The binder covers a largely helical surface of a PadR-family DNA-binding transcriptional regulator from Pseudonocardia. Exposed aromatic side chains run across this surface, with acidic residues on one side and a basic loop and strand on the other.

Target sequence: MPQQPTDADLVVLGLLAERPRHAYDLEAVIDERGVRRWTSLAFSSLYYVLNRLEQRGLVSSERAPGGAKARRVYRLTDAGHAACAEGTRQRIAEVPPRHAPVLVGMANSPLLPPGELARALAERRSAVEQELAELRRVRARQEPLPRAARAIFDHSEAQLGAELRWTEQVLTDTPEES

Starting binder, a 69-residue minibinder: GEEERERLADELAKLLYYYFSEDDEDRMRAVLFALLENGFVDLAEWRFDDYFDDDDENADIREEIERRR

Here is the predicted structure of the unmutated complex.
Amino acid sequence: MPQQPTDADLVVLGLLAERPRHAYDLEAVIDERGVRRWTSLAFSSLYYVLNRLEQRGLVSSERAPGGAKARRVYRLTDAGHAACAEGTRQRIAEVPPRHAPVLVGMANSPLLPPGELARALAERRSAVEQELAELRRVRARQEPLPRAARAIFDHSEAQLGAELRWTEQVLTDTPEES
Amino acid sequence: GEEERERLADELAKLLYYYFSEDDEDRMRAVLFALLENGFVDLAEWRFDDYFDDDDENADIREEIERRR
């Protein structure tokens, strides 16, 4: 089977589909759009992503002439455009299996000493509340949002909201040391 | 360990990005040499080619990259 683009690959392909960019421009737009909140794309990873995409023929690059100041500009190839479109469609259409480490903890929770489940759930509630507050601050800094970005923030808020409601429900159902 | 090296590479790359955006050439150079000292030669060369002028003023960086290959 042909190798599927990673999430990081697909982010970079999408940014280059908008227009050709040099590496600094890619970093700037990744940072400005808060991409790292919903995908794992470290600052150090961009080099390896671009190199891999170029090796696979999905991206090409040229150094602009200019002596000491030449910068390398990256662009999609025809194959890159096709991979971007297909990967984008697949990511939107697919519902992959989900892993939720909290559910592993819940399965083992009868093994906890009295009161420890309630304490762990209270810690989780605080952490989710903090993530929601941070997400809302980031969102406010980026308003007004394009439609796709708004959908991304809506999804993240819905997920954290559901986590908070679940955590509070289980806390309500969990007796404290009695 | 491997996670600590990945974290270090990411922190140095992040610093380099921010110092470049601030046009802080002295700190850019310091971070680039830190990448090289820690063995991130390919990453350092890639950032050098994008962020720095490849001229006489930066020849020491090019020389250090080649020495560590």
């Amino acid at each position: 089977m042909p190798q599927q683009p990673t999430d990081a690959d697909l982010v970079v392909l999408g940014l280059l589909a908008e227009r050709p960019r040099h590496a600094y421009d890619l970093e700037a737009v990744i940072d400005e759009r808060g991409v790292r909140r919903w995908t794992s794309l470290a600052f150090s990873s961009l080099y390896y992503v671009l190199n891999r995409l170029e090796q696979r023929g999905l991206v090409s690059s040229e150094r602009a002439p200019g002596g000491a100041k030449a910068r390398r500009v990256y662009r999609l190839t025809d194959a890159g455009h096709a991979a971007c479109a297909e990967g984008t469609r697949q990511r939107i259409a697919e519902v992959p299996p989900r892993h939720a480490p909290v559910l592993v903890g819940m399965a083992n929770s009868p093994l906890l000493p009295p009161g420890e489940l309630a304490r762990a759930l209270a810690e989780r509630r605080s952490a989710v509340e903090q993530e929601l507050a941070e997400l809302r601050r980031v969102r406010a800094r980026q308003e007004p949002l394009p439609r796709a970005a708004r959908a991304i923030f809506d999804h993240s808020e819905a997920q954290l909201g559901a986590e908070l409601r679940w955590t509070e429900q289980v806390l309500t159902d969990t007796p404290e040391e009695s | 360990g491997e996670e600590e090296r990945e974290r270090l590479a990411d922190e140095l790359a992040k610093l380099l990005y921010y110092y470049f955006s601030e046009d802080d050439e002295d700190r850019m150079r310091a971070v680039l040499f830190a990448l090289l000292e820690n063995g991130f030669v390919d990453l350092a060369e890639w950032r050098f080619d994008d962020y720095f002028d490849d001229d006489d003023e930066n020849a020491d960086i090019r020389e250090e990259i080649e020495r560590r290959r």

The binder's first helix lies against target Y24, E27, A28, D31 and the stretch from A42 to S44. Its third helix meets target A23, Y24, E27 and the region around Y47, and the following loop reaches target K69. All structures and binding changes here come from computation, with nothing measured at the bench. Each candidate carries mutations in the binder and is compared with the running best, initially the starting design.

The first candidate makes D to G at position 50 and F to Y at position 52, which weakens the predicted association. Binder D50, in the third helix, packs on target A23 and hydrogen-bonds to the backbone of Y24. Glycine does neither, and probably makes the helix less stable. Binder Y52 gains a backbone hydrogen bond to target R63, while binder D53 loses its salt bridge to K69.

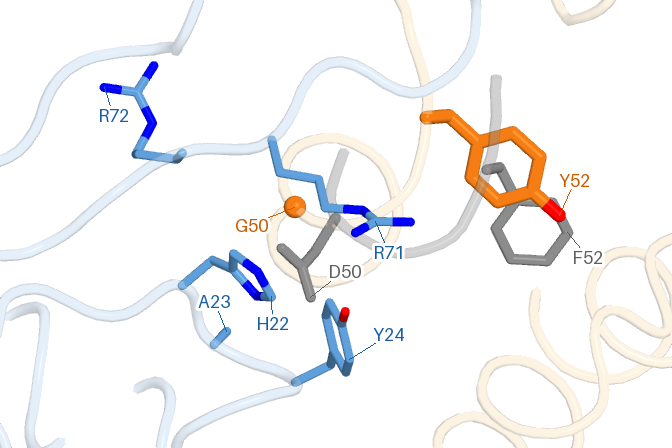
D to G at position 50 and F to Y at position 52 near target A23, Y24 and R71, with old side chains gray, new ones orange and target residues blue. These views use one predicted model apiece and draw its polar contacts as dashes; the discussion ignores those that don't recur across predictions.

The way I see it, A to F at position 9 with D to N at position 50 is a predicted loss for binding. In the first helix, F9 packs on target S44, which alanine only grazes. N50 still rests on target A23 but loses the bond to Y24. A backbone NH generally favors a charged carboxylate over an amide, which may contribute.

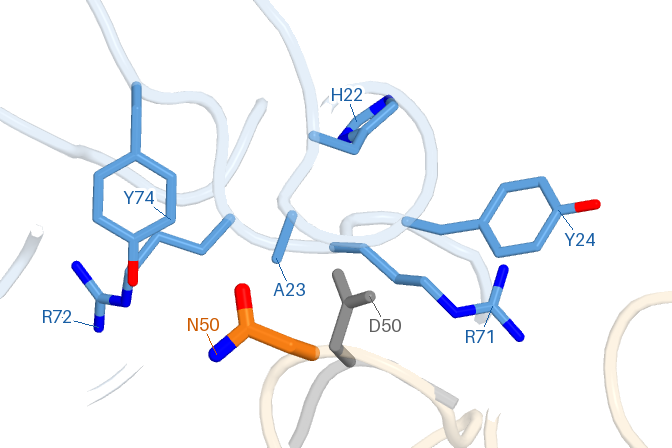
D to N at position 50, beside target A23, Y24 and R71.

Computed affinity following D to S at position 50 and D to I at position 54 turns out lower. Serine appears too short to reach the target Y24 backbone and only brushes A23. In the binder's loop, position 54 exchanges a backbone hydrogen bond with target A68 for packing on R63.

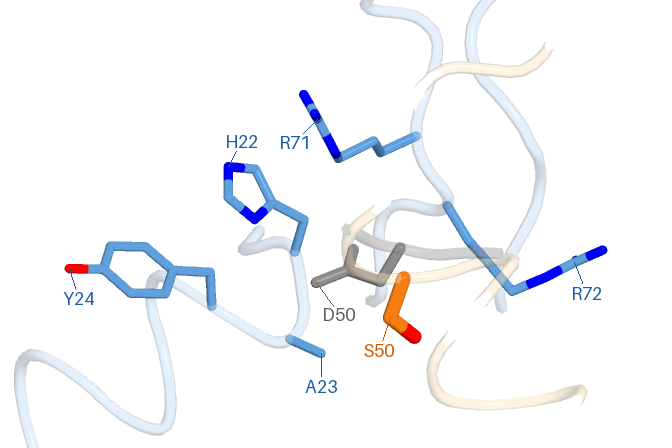
D to S at position 50, with target A23, Y24 and R71.

Under D to N at position 10 and D to I at position 50, predicted affinity goes down. Binder N10, in the first helix, keeps the hydrogen bonds to the backbone of target F43 and S44, though it slips off A42. Isoleucine packs on target A23 but cannot hydrogen-bond to Y24. Position 50 is the common thread so far, although it never changes alone.

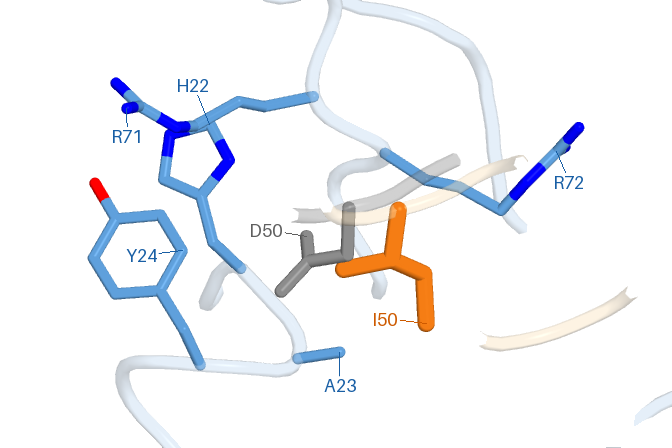
D to I at position 50, facing target A23 and Y24.

Relative to the running best, Y to F at position 17 with D to F at position 53 strengthens the modelled association. Binder F17 keeps the tyrosine's packing on target Y24, E27, A28, D31 and F43, so the hydroxyl seems dispensable. Position 53 trades its salt bridge with target K69 for packing on R71, a suitable partner for an aromatic ring. Binder D50 also gains a salt bridge to R71. Either mutation could be responsible, and both carry forward into the new running best.

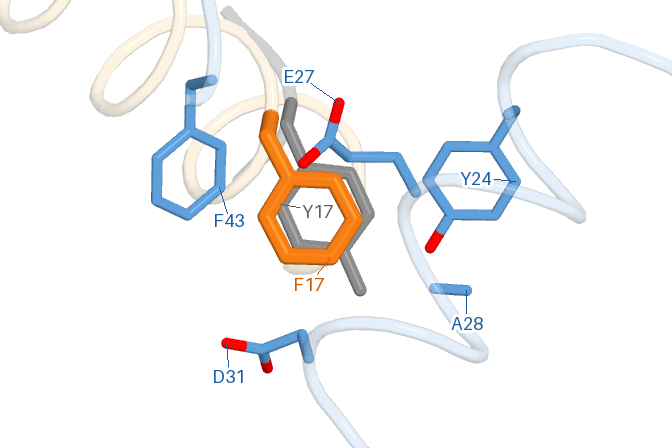
Y to F at position 17, among target Y24, E27, A28, D31 and F43.

I read K to I at position 14 with W to V at position 46 as a large predicted loss. Binder K14 packs on target F43, while W46, in the third helix, fits among target A23, L46, Y47 and L50 and hydrogen-bonds to Y74. The variant cannot be placed reliably, so its contacts are unknown. Valine plausibly leaves much of that pocket empty.

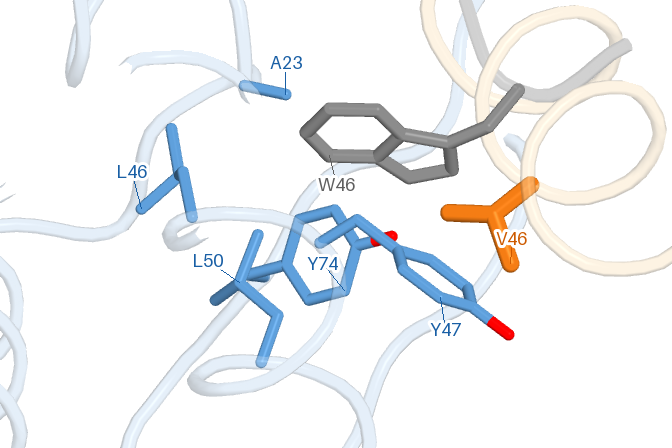
W to V at position 46, with target A23, L46, Y47, L50 and Y74.

Following F to Q at position 17 and D to S at position 54, expected affinity turns out much lower. Glutamine still touches target Y24, E27 and F43 but misses A28 and D31, and neighboring binder Y18 loses its hold on D31 and F43. This suggests that the site needs a broad ring. Position 54 also swaps a backbone hydrogen bond with target K69 for packing on A68.

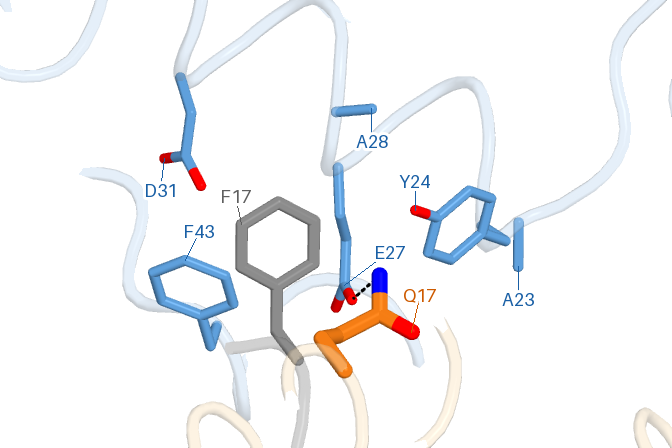
F to Q at position 17, near target Y24, E27, A28, D31 and F43.

Under D to S at position 49 and Y to F at position 51, both in the third helix, computed affinity falls sharply. S49 gains a backbone hydrogen bond to target R63, but F51 fails to maintain the tyrosine's packing on target Y24. Binder F17 and Y18 also lose touch with target D31. The contacts do not explain why such modest changes reach so far.

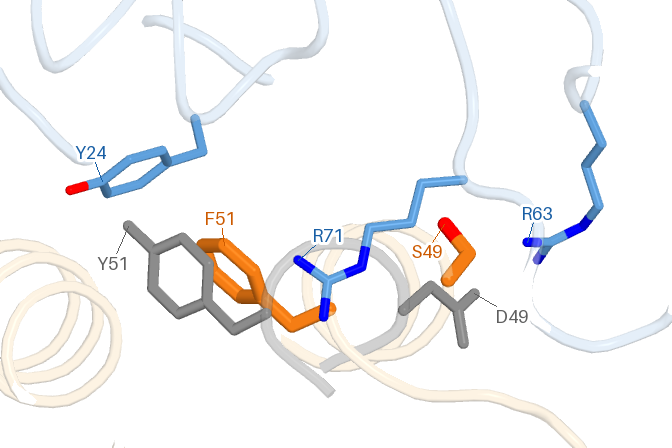
Y to F at position 51 and D to S at position 49, with target Y24, R63 and R71.

Against the running best, D to S at position 10 with D to I at position 50 greatly weakens the predicted association. Serine keeps the bond to the backbone of target F43 but loses S44 and A42. Isoleucine packs on target A23 and Y24, yet forfeits the hydrogen bonds and the salt bridge to R71. Both polar anchors are eroded together, which may account for the size of the drop.

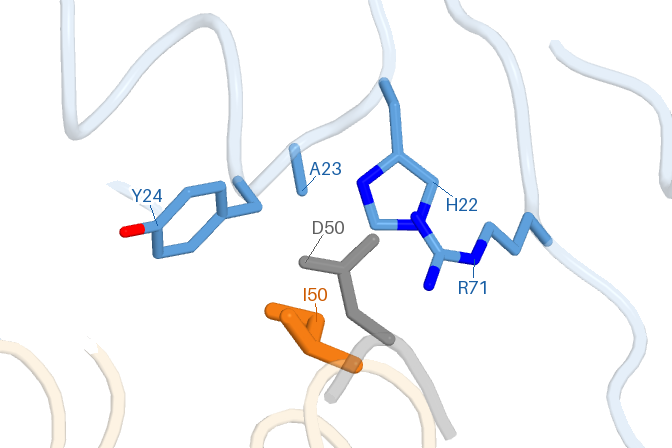
D to I at position 50, between target A23, Y24 and R71.

As I see it, F to L at position 20 with R to K at position 47 is a large loss for modelled binding. Leucine, in the first helix, still packs on target Y24. Lysine, in the third, keeps the salt bridge to target E27 but drops the hydrogen bond to the F43 backbone. Arginine's forked head can serve both partners, so charge alone may be insufficient. Binder D50 also loses its bonds to target R71.

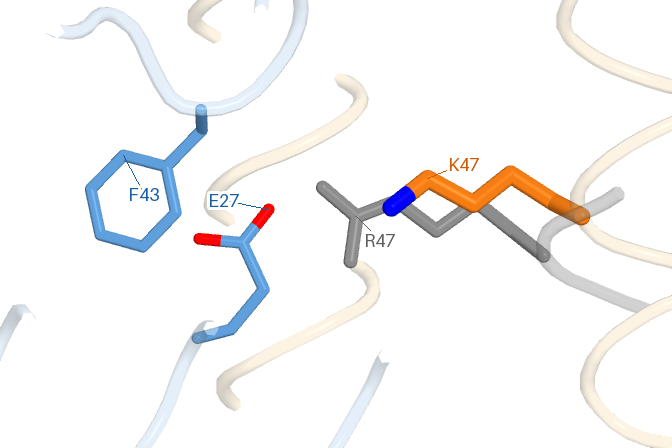
R to K at position 47, with target E27 and F43.

Predicted affinity following D to K at position 42 and F to Q at position 53 turns out far lower. In the running best, binder D42 in the third helix packs on target Y47, and F53 on target R71. No trustworthy arrangement emerges for the variant, so the charge reversal cannot be separated from the loss of the ring.

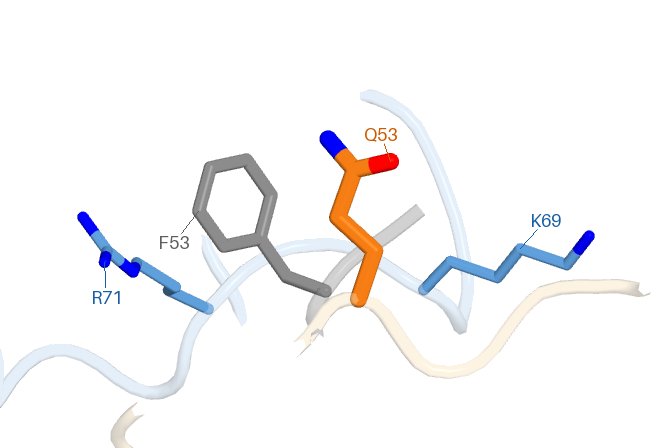
F to Q at position 53, laid onto the earlier design's pose beside target K69 and R71.

With D to L at position 10 and D to I at position 50, expected affinity goes down steeply. The complex is too uncertain to read contacts from. Both aspartates hydrogen-bond to target backbone, at F43 and S44 and at Y24 respectively, and hydrocarbon replacements would probably leave those groups without partners.

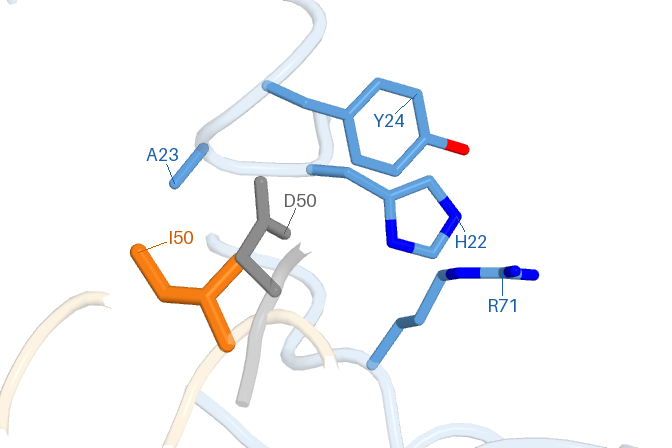
D to I at position 50, shown with target H22, A23, Y24 and R71.

Relative to the running best, F to M at position 20 with D to G at position 56 weakens the computed association. Methionine preserves packing on target Y24, whereas glycine removes the binder loop's salt bridge to target K69 and may loosen the loop. Binder Y18 also loses packing on target D31 and F43.

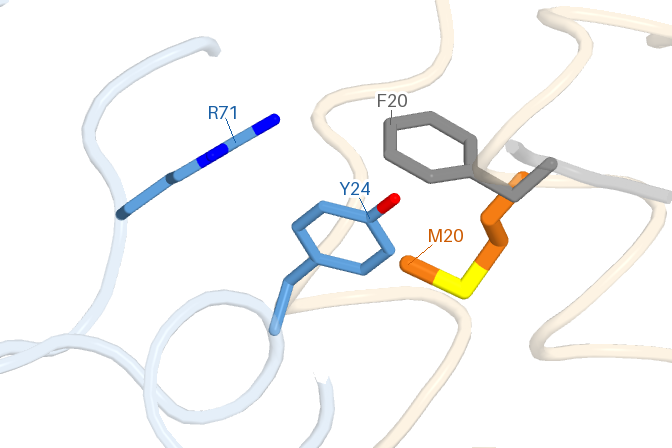
F to M at position 20, near target Y24 and R71.

To my eye, D to Y at position 10 with W to F at position 46 is a large predicted setback. The variant has no dependable placement on the target. Tyrosine may be too bulky for the turn at target A42 to S44, while phenylalanine is smaller than tryptophan and lacks the ring NH that can bond to target Y74.

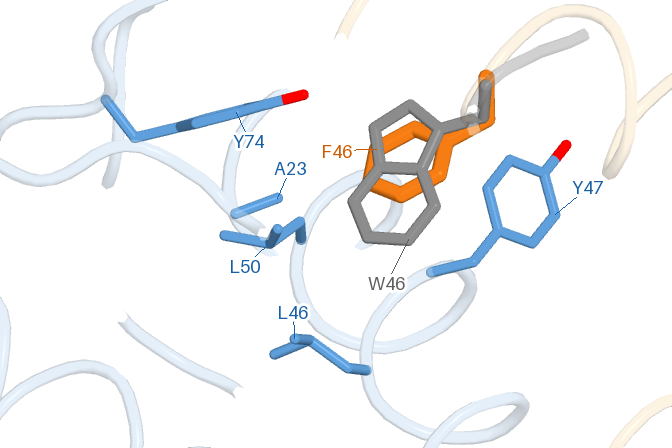
W to F at position 46, among target A23, L46, Y47, L50 and Y74.

Modelled affinity following D to N at position 10 and F to K at position 20 turns out higher. Asparagine, nearly the same shape as aspartate, keeps the packing on target A42 and the backbone bonds to F43 and S44. Lysine still packs on target Y24, despite bringing a like charge close to R71. These contacts do not explain the gain, but they suggest that I50 was the liability when N10 appeared earlier. Both mutations join the running best.

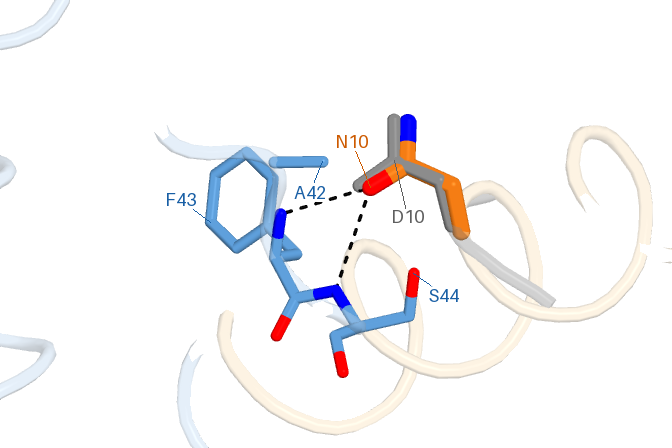
D to N at position 10, beside target A42, F43 and S44.

Under S to K at position 21 and L to Q at position 43, predicted affinity goes up. Binder S21, in the first helix, only skims target Y24, whereas the longer, positive lysine forms a salt bridge with target D31. In the third helix, position 43 gives up packing on target Y47 to pack on S44 and hydrogen-bond to its backbone. Either new polar link may help, and both mutations are kept.

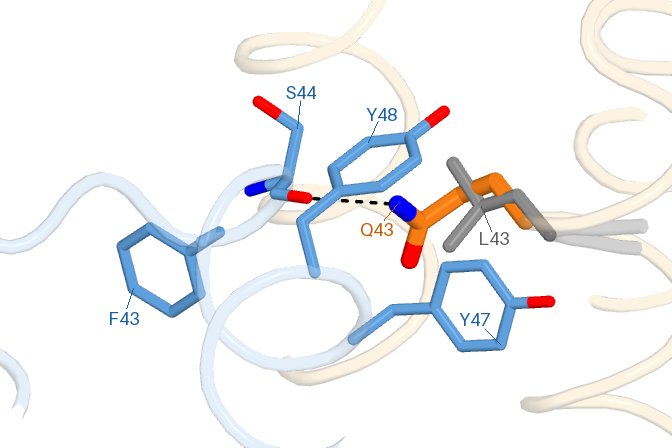
L to Q at position 43, with target F43, S44, Y47 and Y48.

This candidate is the overall best, with a confidently modelled interface and much stronger predicted binding than the start. It carries N10, F17, K20, K21, Q43 and F53.

Final binder sequence: GEEERERLANELAKLLFYYKKEDDEDRMRAVLFALLENGFVDQAEWRFDDYFFDDDENADIREEIERRR

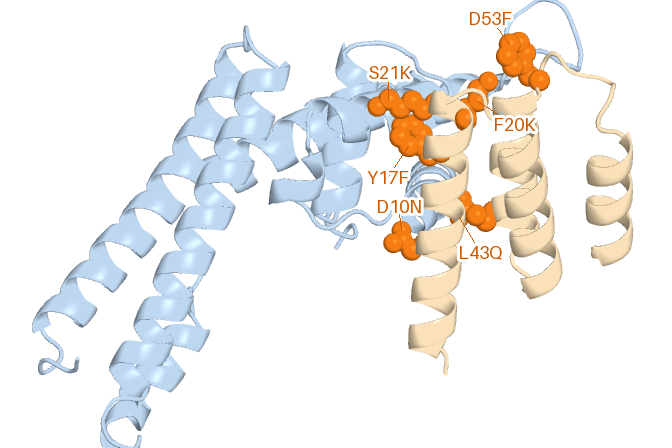
The whole final complex, with the target pale blue, the binder pale orange and the side chains that differ from the start as orange spheres.

What does this target want? Mutations came in pairs, so each positional preference is an inference. The predictions favor an aromatic core: phenylalanine at binder position 17 across target Y24, A28 and F43, tryptophan at 46 in the pocket by target Y47 and Y74, and tyrosine at 51 against target Y24. Binder Y18 supports this core at target D31 and F43.

Around it, they favor polar side chains that reach the target's backbone: asparagine or aspartate at binder position 10, glutamine at 43, arginine at 47 and aspartate at 50. Charges are best matched, with binder R47 and K21 facing target E27 and D31, and binder D50 and D56 facing target R71 and K69. Phenylalanine at binder position 53 suits target R71, while position 20 does not seem to need a ring.

The predictions argue against shrinking W46, replacing the ring at 17 with a flexible polar chain, putting a short or hydrophobic side chain at 10, or replacing D50. Even conservative swaps, such as R to K at position 47 and Y to F at position 51, deserve caution on this surface.